# Mutating a minibinder against a plasmid stabilization protein

The target is a plasmid stabilization protein from Alphaproteobacteria: MTYTVIFSFEARMDLADLFDYLAEKAGEDFAQAYIRKIIDHCHRFDMFPRRGTLRDDIEPGLRLVGYRRRATIAFRVEEHTVTIARILYGGKSLGGPDDAEEDDDLL

The starting design is a 78-residue minibinder: MLELKRLKKRLGFYLYLFKPNNGITDEELLKFAKIMKEKAIERYEKNPEKSKYSKEEIKEFYDKFTEKVKEIVKKRNQ

In silico complex, binder last:
């Protein structure tokens, strides 16, 4: 049993924004590689997608999972589809503390 | 002075991020093009001295990107 993984408009915008940020901080080759790795990781949600932390308090059915300690993938699981709703970087969250980007770039 | 090749590569990567794979409407794709232009101009205006491009060069390049997106939308409706 496998799910179709799709990215919402908002998630694609998040990826574009993250790409711009990382390209400025660490160069375009690094940024492209990082974004491709996140995308590849999300596509593996086609199997065993009910993972991470349920955050029904933010939105019904929303799940959060961390990616390499720097990013959070927000997604939903439906009958045959995993929808990637948001990609948050640097400690940003949908309903938690939100502040300036972390100053931790050892990139 | 950022080379035109780097801008083309960047816009190609944006298109990669927004390639249709279900769930992206024509309206959303056109909205993406508009937003990316607006963000680029806003970034320029925050720190013009850090920009490798003039404001006019940025506008022109993102207008070309918008034209490319319109072509993609047109093909999807054929």
């Amino acid at each position: 049993m496998t799910y179709t993984v799709i990215f919402s408009f908002e998630a694609r915008m998040d990826l574009a924004d993250l790409f711009d940020y990382l390209a400025e901080k660490a160069g375009e080759d690094f940024a492209q590689a990082y974004i491709r790795k996140i995308i590849d990781h999300c596509h593996r949600f086609d199997m065993f997608p009910r993972r991470g932390t349920l955050r029904d308090d933010i939105e019904p059915g929303l799940r959060l999972v961390g990616y390499r300690r720097r990013a959070t993938i927000a997604f939903r699981v439906e009958e045959h589809t995993v929808t990637i709703a948001r990609i948050l970087y640097g400690g940003k969250s949908l309903g938690g503390p939100d502040d300036a980007e972390e100053d931790d770039d050892l990139l | 002075m950022l080379e035109l090749k780097r801008l083309k590569k960047r816009l190609g990567f944006y298109l990669y991020l927004f390639k249709p794979n279900n769930g992206i409407t024509d309206e959303e794709l056109l909205k993406f093009a508009k937003i990316m232009k607006e963000k680029a101009i806003e970034r320029y205006e925050k720190n013009p001295e850090k920009s490798k491009y003039s404001k006019e060069e940025i506008k022109e390049f993102y207008d070309k990107f918008t034209e490319k997106v319109k072509e993609i939308v047109k093909k999807r409706n054929q």

The site is mostly helical. The target's hydrophobic F9, M13, L15, A16, F19, I35 and I39 lie among its charged R12, D17, D20, E28, D29 and R36, and a strand contributes F7. The binder meets them with its first two helices and the connecting loop.

All structures and binding outcomes here are predictions, untested by experiment. Each round mutates the best binder so far, called the parent.

## Round 1

K19R changes a helix 1 lysine with a backbone hydrogen bond to target R12, and K39F replaces a helix 2 lysine salt-bridged to target D17. For this variant, predicted affinity declines.

The backbone bond survives, while the phenylalanine rests against target M13 and D17. Losing the charge pair is the likely cost.

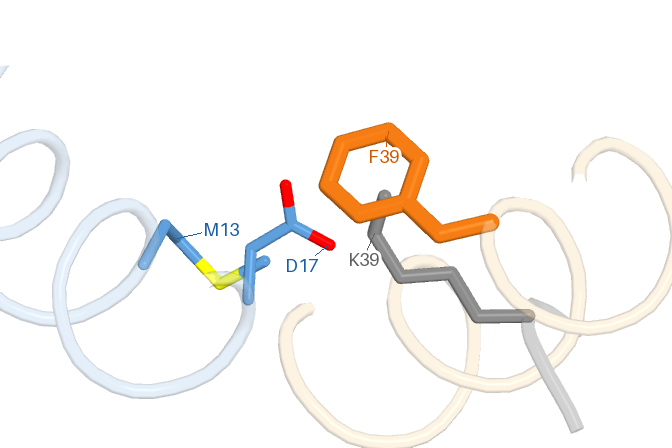
K39F beside target M13 and D17, with the old side chain gray, the new one orange and target residues blue. The close-ups each come from a single predicted structure, whose polar contacts are dashed; the text goes by what most predictions agree on, which may be fewer bonds.

## Round 2

K9R, F13M, Y16L and L17I alter helix 1 residues that touch, respectively, target D29; F19, Q32, I35 and R36; R36 and I39; and R12, L15 and A16. The variant is predicted to engage the target about as strongly as the parent, which stays.

The arginine adds hydrogen bonds and the isoleucine reaches target I35, but the methionine loses target R36 and the leucine loses I39. Gains and losses may cancel.

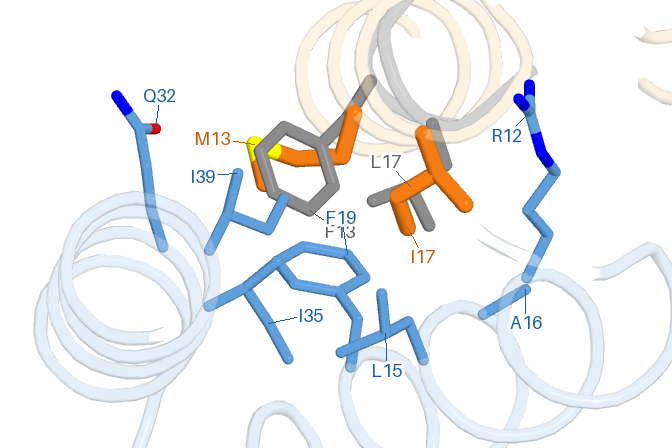
L17I and F13M among target R12, L15, A16, F19, Q32 and I35.

## Round 3

R10H, L17I, K19N and P20F arrive together. Binder R10 contacts target F19 and E28, L17 and K19 make backbone hydrogen bonds to target R12, and the loop's P20 has no steady partner. Introduced into this binder, the set improves predicted binding and carries forward.

The histidine hydrogen-bonds to target D20 and E28, the isoleucine adds F19 and I35, and the phenylalanine covers F7, R12, I39 and H43. The asparagine only grazes target R12. Burying more surface plausibly helps, though no mutation is tested alone.

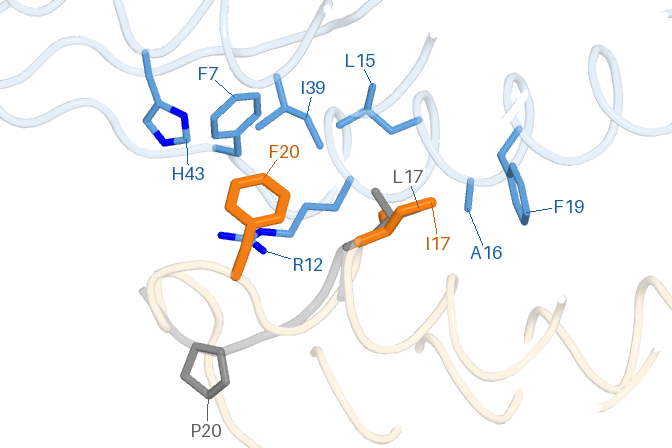
L17I and P20F with target F7, R12, F19, I39 and H43.

## Round 4

K9A and F13D replace helix 1's salt bridge to target D29 and its ring against target F19 and I35. In helix 2, E28F and I35K change contacts with target F9 and M13. Judged against the parent, they confer greatly diminished predicted binding.

No reliable bound arrangement emerges. Putting charges into hydrophobic contacts is a likely cause.

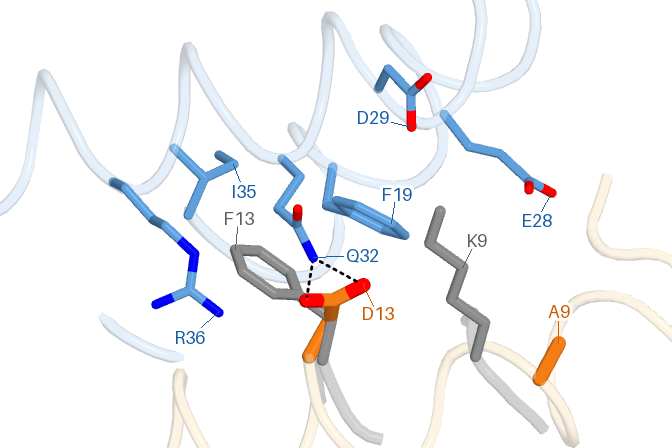
F13D and K9A with target F19, D29, Q32, I35 and R36.

## Round 5

This round makes H10Q, E28V, K31Y and F32W. The histidine bonds to target D20 and E28. The binder's own E28 and K31 touch target F9, and its F32 touches target M13 and A16. The outcome for computed binding is a decline.

Glutamine loses the hydrogen bonds, tyrosine makes no lasting contact, and tryptophan shifts to target F9. Any of these could contribute.

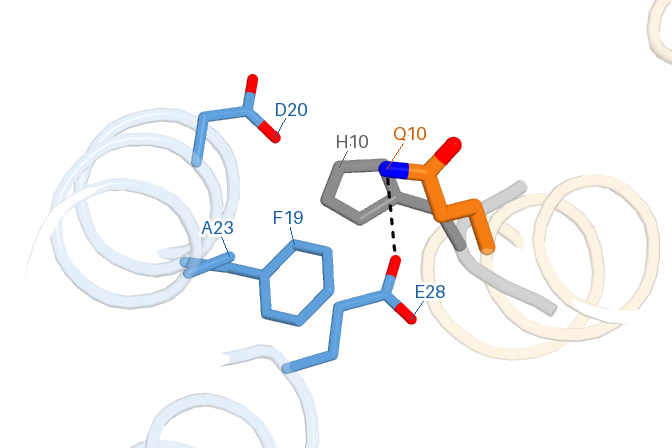
H10Q near target F19, D20, A23 and E28.

## Round 6

L11V in helix 1 and I58L in helix 3 change residues with no steady target contact. The predicted verdict is an improved binder, and it becomes the parent.

Neither replacement engages the target, so the contacts do not explain the gain.

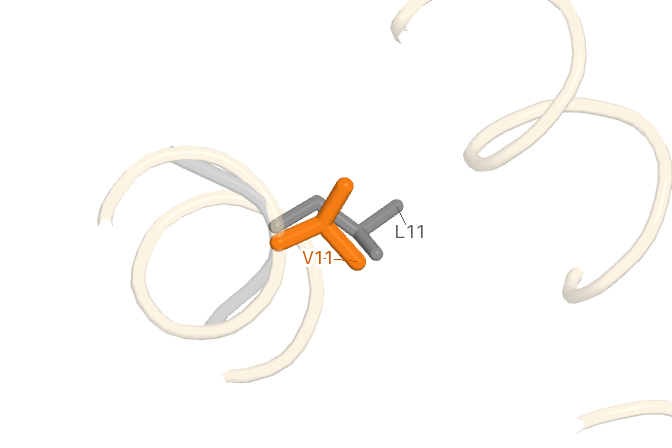
L11V, with no target residue close enough to draw.

## Round 7

H10Y, Y16D and N21G alter the histidine bonded to target D20 and E28, the tyrosine against target R36 and I39, and a loop asparagine bonded to target R12. For this variant, modelled affinity falls sharply.

The new tyrosine packs without those hydrogen bonds, positions 16 and 21 disengage, and binder K9 loses its salt bridge. The losses probably compound.

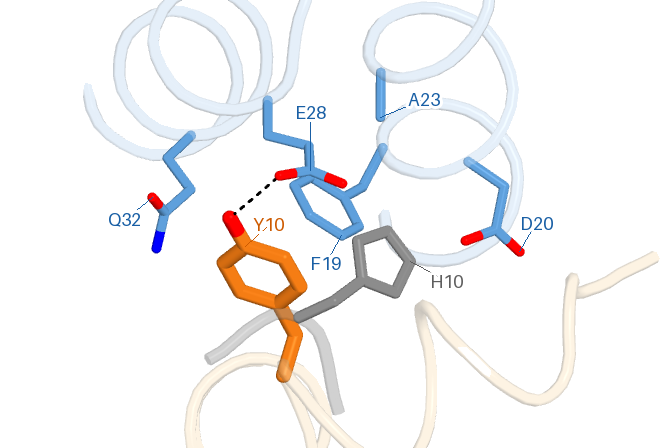
H10Y beside target F19, D20, E28 and Q32.

## Round 8

K9V replaces the lysine paired with target D29, while Y16D again removes the ring on target R36 and I39. The variant is expected to engage the target less strongly than the parent.

Valine still touches target E28, and aspartate forms a salt bridge with target R36. That apparently cannot make up for the lost lysine pairing and aromatic packing.

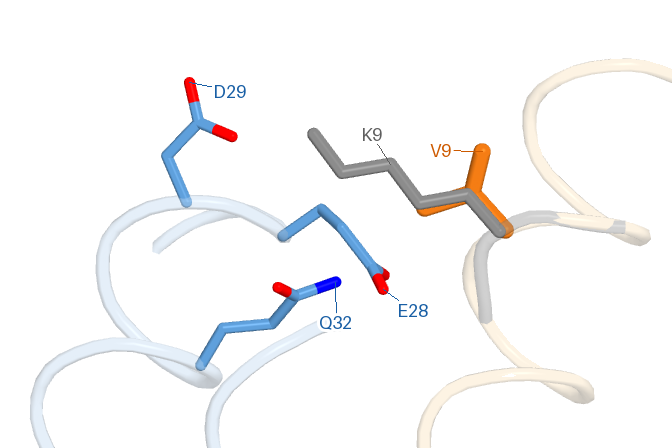
K9V near target E28, D29 and Q32.

## Round 9

I17Q, F18W, N21Q and I24E change residues surrounding target R12, which between them also cover target F9, M13, L15, A16 and F19. Together they are a major setback for predicted binding.

The binder cannot be placed with confidence. Making two hydrophobic contacts polar may be responsible, as may the bulkier ring.

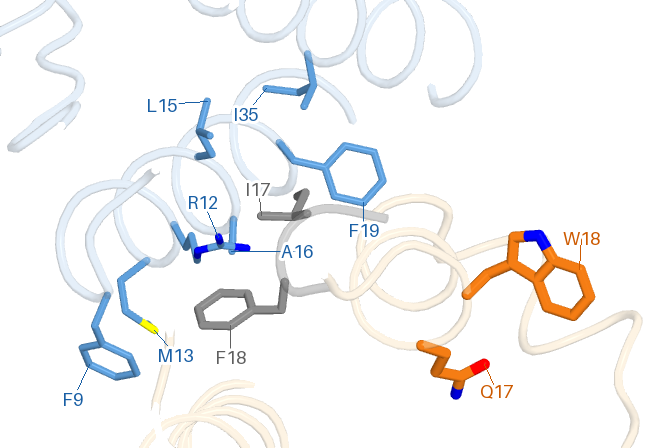
I17Q and F18W laid onto the parent's pose, with target F9, R12, M13 and F19.

## Round 10

K9E, H10F, F13Y and F20I replace residues whose target partners include D29, D20, F19 and F7, respectively. Compared with the parent, they confer far weaker computed binding.

There is no dependable model of the complex. Glutamate could repel target D29, and phenylalanine cannot supply histidine's hydrogen bonds.

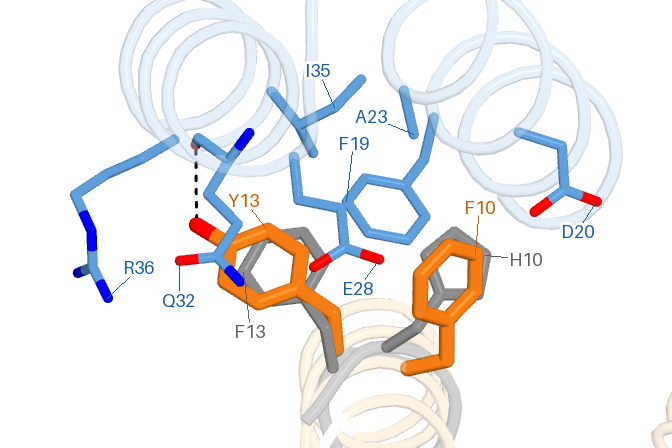
F13Y and H10F with target F19, D20, E28, I35 and R36.

## Round 11

F18E changes the ring on target F9, R12 and M13, and F20Y adds a hydroxyl to the ring on target F7, I39 and H43. The predicted outcome is a steep decline in binding.

The bound position becomes uncertain. Burying a charge or hydroxyl is costly without a partner, which may be the problem here.

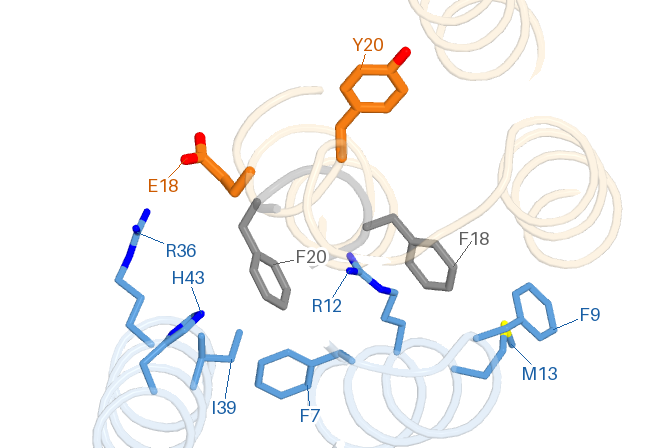
F18E and F20Y laid onto the parent's pose, near target F7, F9, R12, M13 and H43.

## Round 12

I17H replaces the isoleucine nestled among target L15, A16, F19 and I35, and K39A removes the salt bridge to target D17. The computed verdict is a severely impaired binder.

No convincing complex results. A polar ring probably suits this hydrophobic patch poorly, and the missing charge pair may add to the cost.

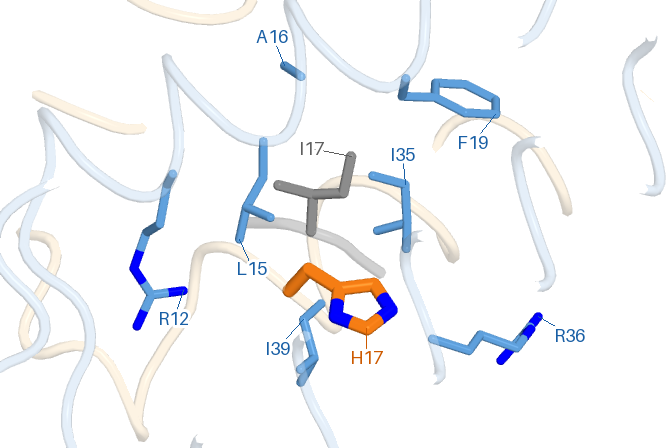
I17H laid onto the parent's pose, among target L15, A16, F19 and I35.

## Round 13

G23T and I24L alter the loop, where glycine brushes target F7 and isoleucine contacts target F9 and R12. F32A trims the helix 2 ring on target M13 and A16. For this variant, predicted affinity improves greatly, and it becomes the parent.

Threonine hydrogen-bonds to target R12, leucine keeps the old contacts, and alanine meets target F9. Binder N21 now bonds to target H43. A smaller residue at 32 may let the loop and helix settle better, but the mutations' effects cannot be separated.

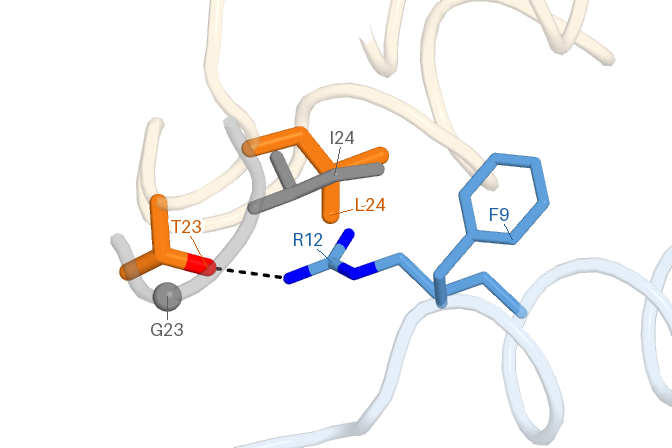
I24L and G23T beside target F9 and R12.

## Round 14

F18Y modifies the ring on target R12, M13 and A16, while L24K replaces the leucine on target F9 and R12. The variant is modelled to engage the target far less strongly than the parent.

Tyrosine still packs, but lysine puts a positive charge beside target R12, and binder F20 loses its backbone bond to that arginine. Repulsion is a likely contributor.

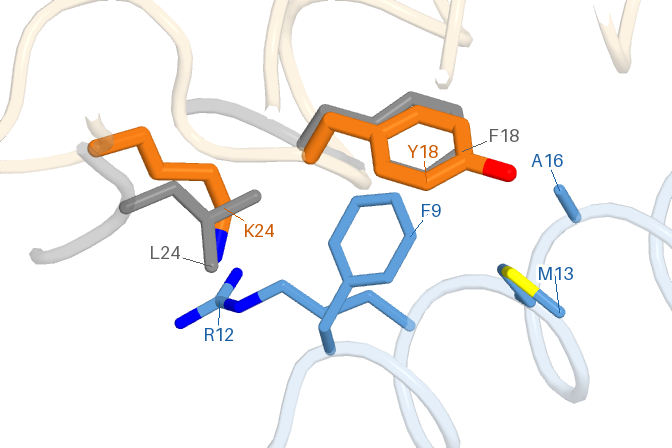
F18Y and L24K with target F9, R12, M13 and A16.

## Round 15

Y16W enlarges the ring on target R36 and I39, and Y44F changes a helix 2 residue outside the interface. In this binder, the pair is a large setback for predicted binding.

Tryptophan keeps the same partners, while binder H10 loses its packing against target D20. So small a contact change hardly explains the drop.

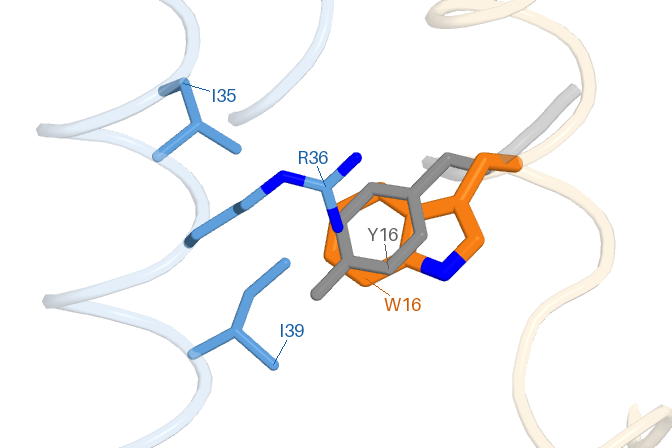
Y16W beside target I35, R36 and I39.

## Round 16

E60M, Y62F and V73I change helix 3 residues with no regular target partners. Judged against the parent, they confer essentially no change in predicted binding and are not kept.

The replacements also stay clear of the target, which probably accounts for the result.

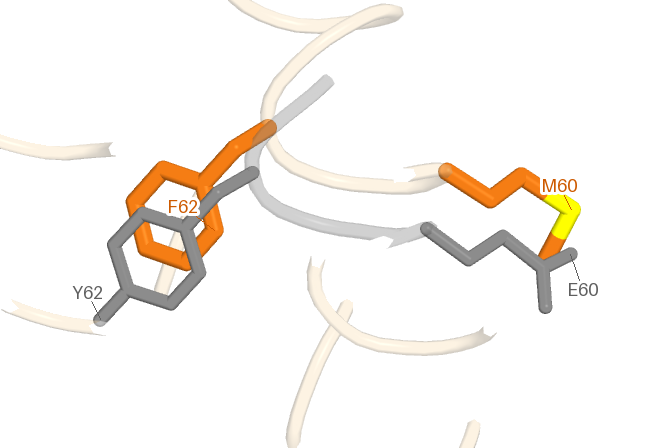
E60M and Y62F, with no target residue near enough to show.

## Round 17

K5E and E60M change residues off the interface, and Y16W again replaces the tyrosine on target R36 and I39. The outcome for modelled binding is a large decline.

As in round 15, tryptophan keeps its partners and binder H10 stops packing against target D20. The repeat casts suspicion on Y16W, though it is never tested alone.

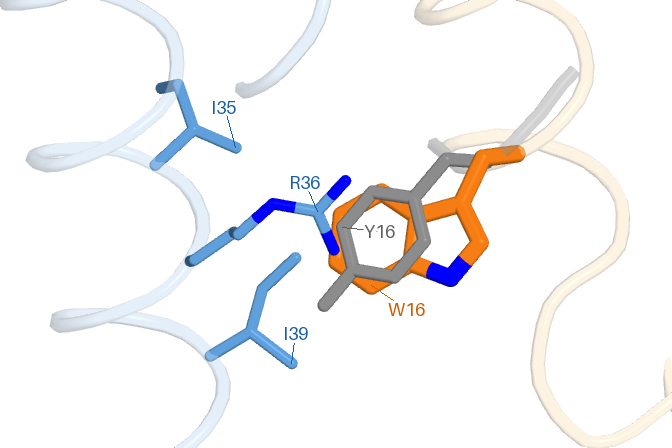
Y16W with target I35, R36 and I39.

## What this target wants

The best design comes from round 13 and is predicted to bind far better than the start. It carries R10H, L11V, L17I, K19N, P20F, G23T, I24L, F32A and I58L.

Its sequence is: MLELKRLKKHVGFYLYIFNFNNTLTDEELLKAAKIMKEKAIERYEKNPEKSKYSKEELKEFYDKFTEKVKEIVKKRNQ

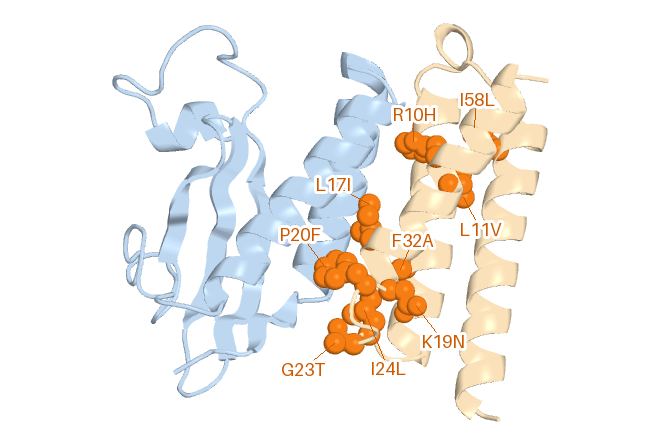
The final complex, with the target pale blue, the binder pale orange and side chains that differ from the start as orange spheres.

Mutations always came in groups, so preferences at single positions are inferences. The predictions favor a hydrophobic center: binder F13 and I17 over target F19 and I35, binder F18 on target M13, and binder F20 reaching target F7 and I39. Around target F9, they favor leucine at 24, a small residue at 32 and a nonpolar one at 35.

At the edges they favor matched polar groups. Binder H10 hydrogen-bonds to target D20 and E28, while binder K9, K39 and R43 pair with target D29, D17 and D20. Target R12 is held by backbone hydrogen bonds and binder T23.

The predictions argue against charged or polar replacements in the hydrophobic center, a positive charge beside target R12, and giving up the histidine's hydrogen bonds or the lysines' salt bridges. At binder position 16, they favor keeping tyrosine over aspartate or tryptophan.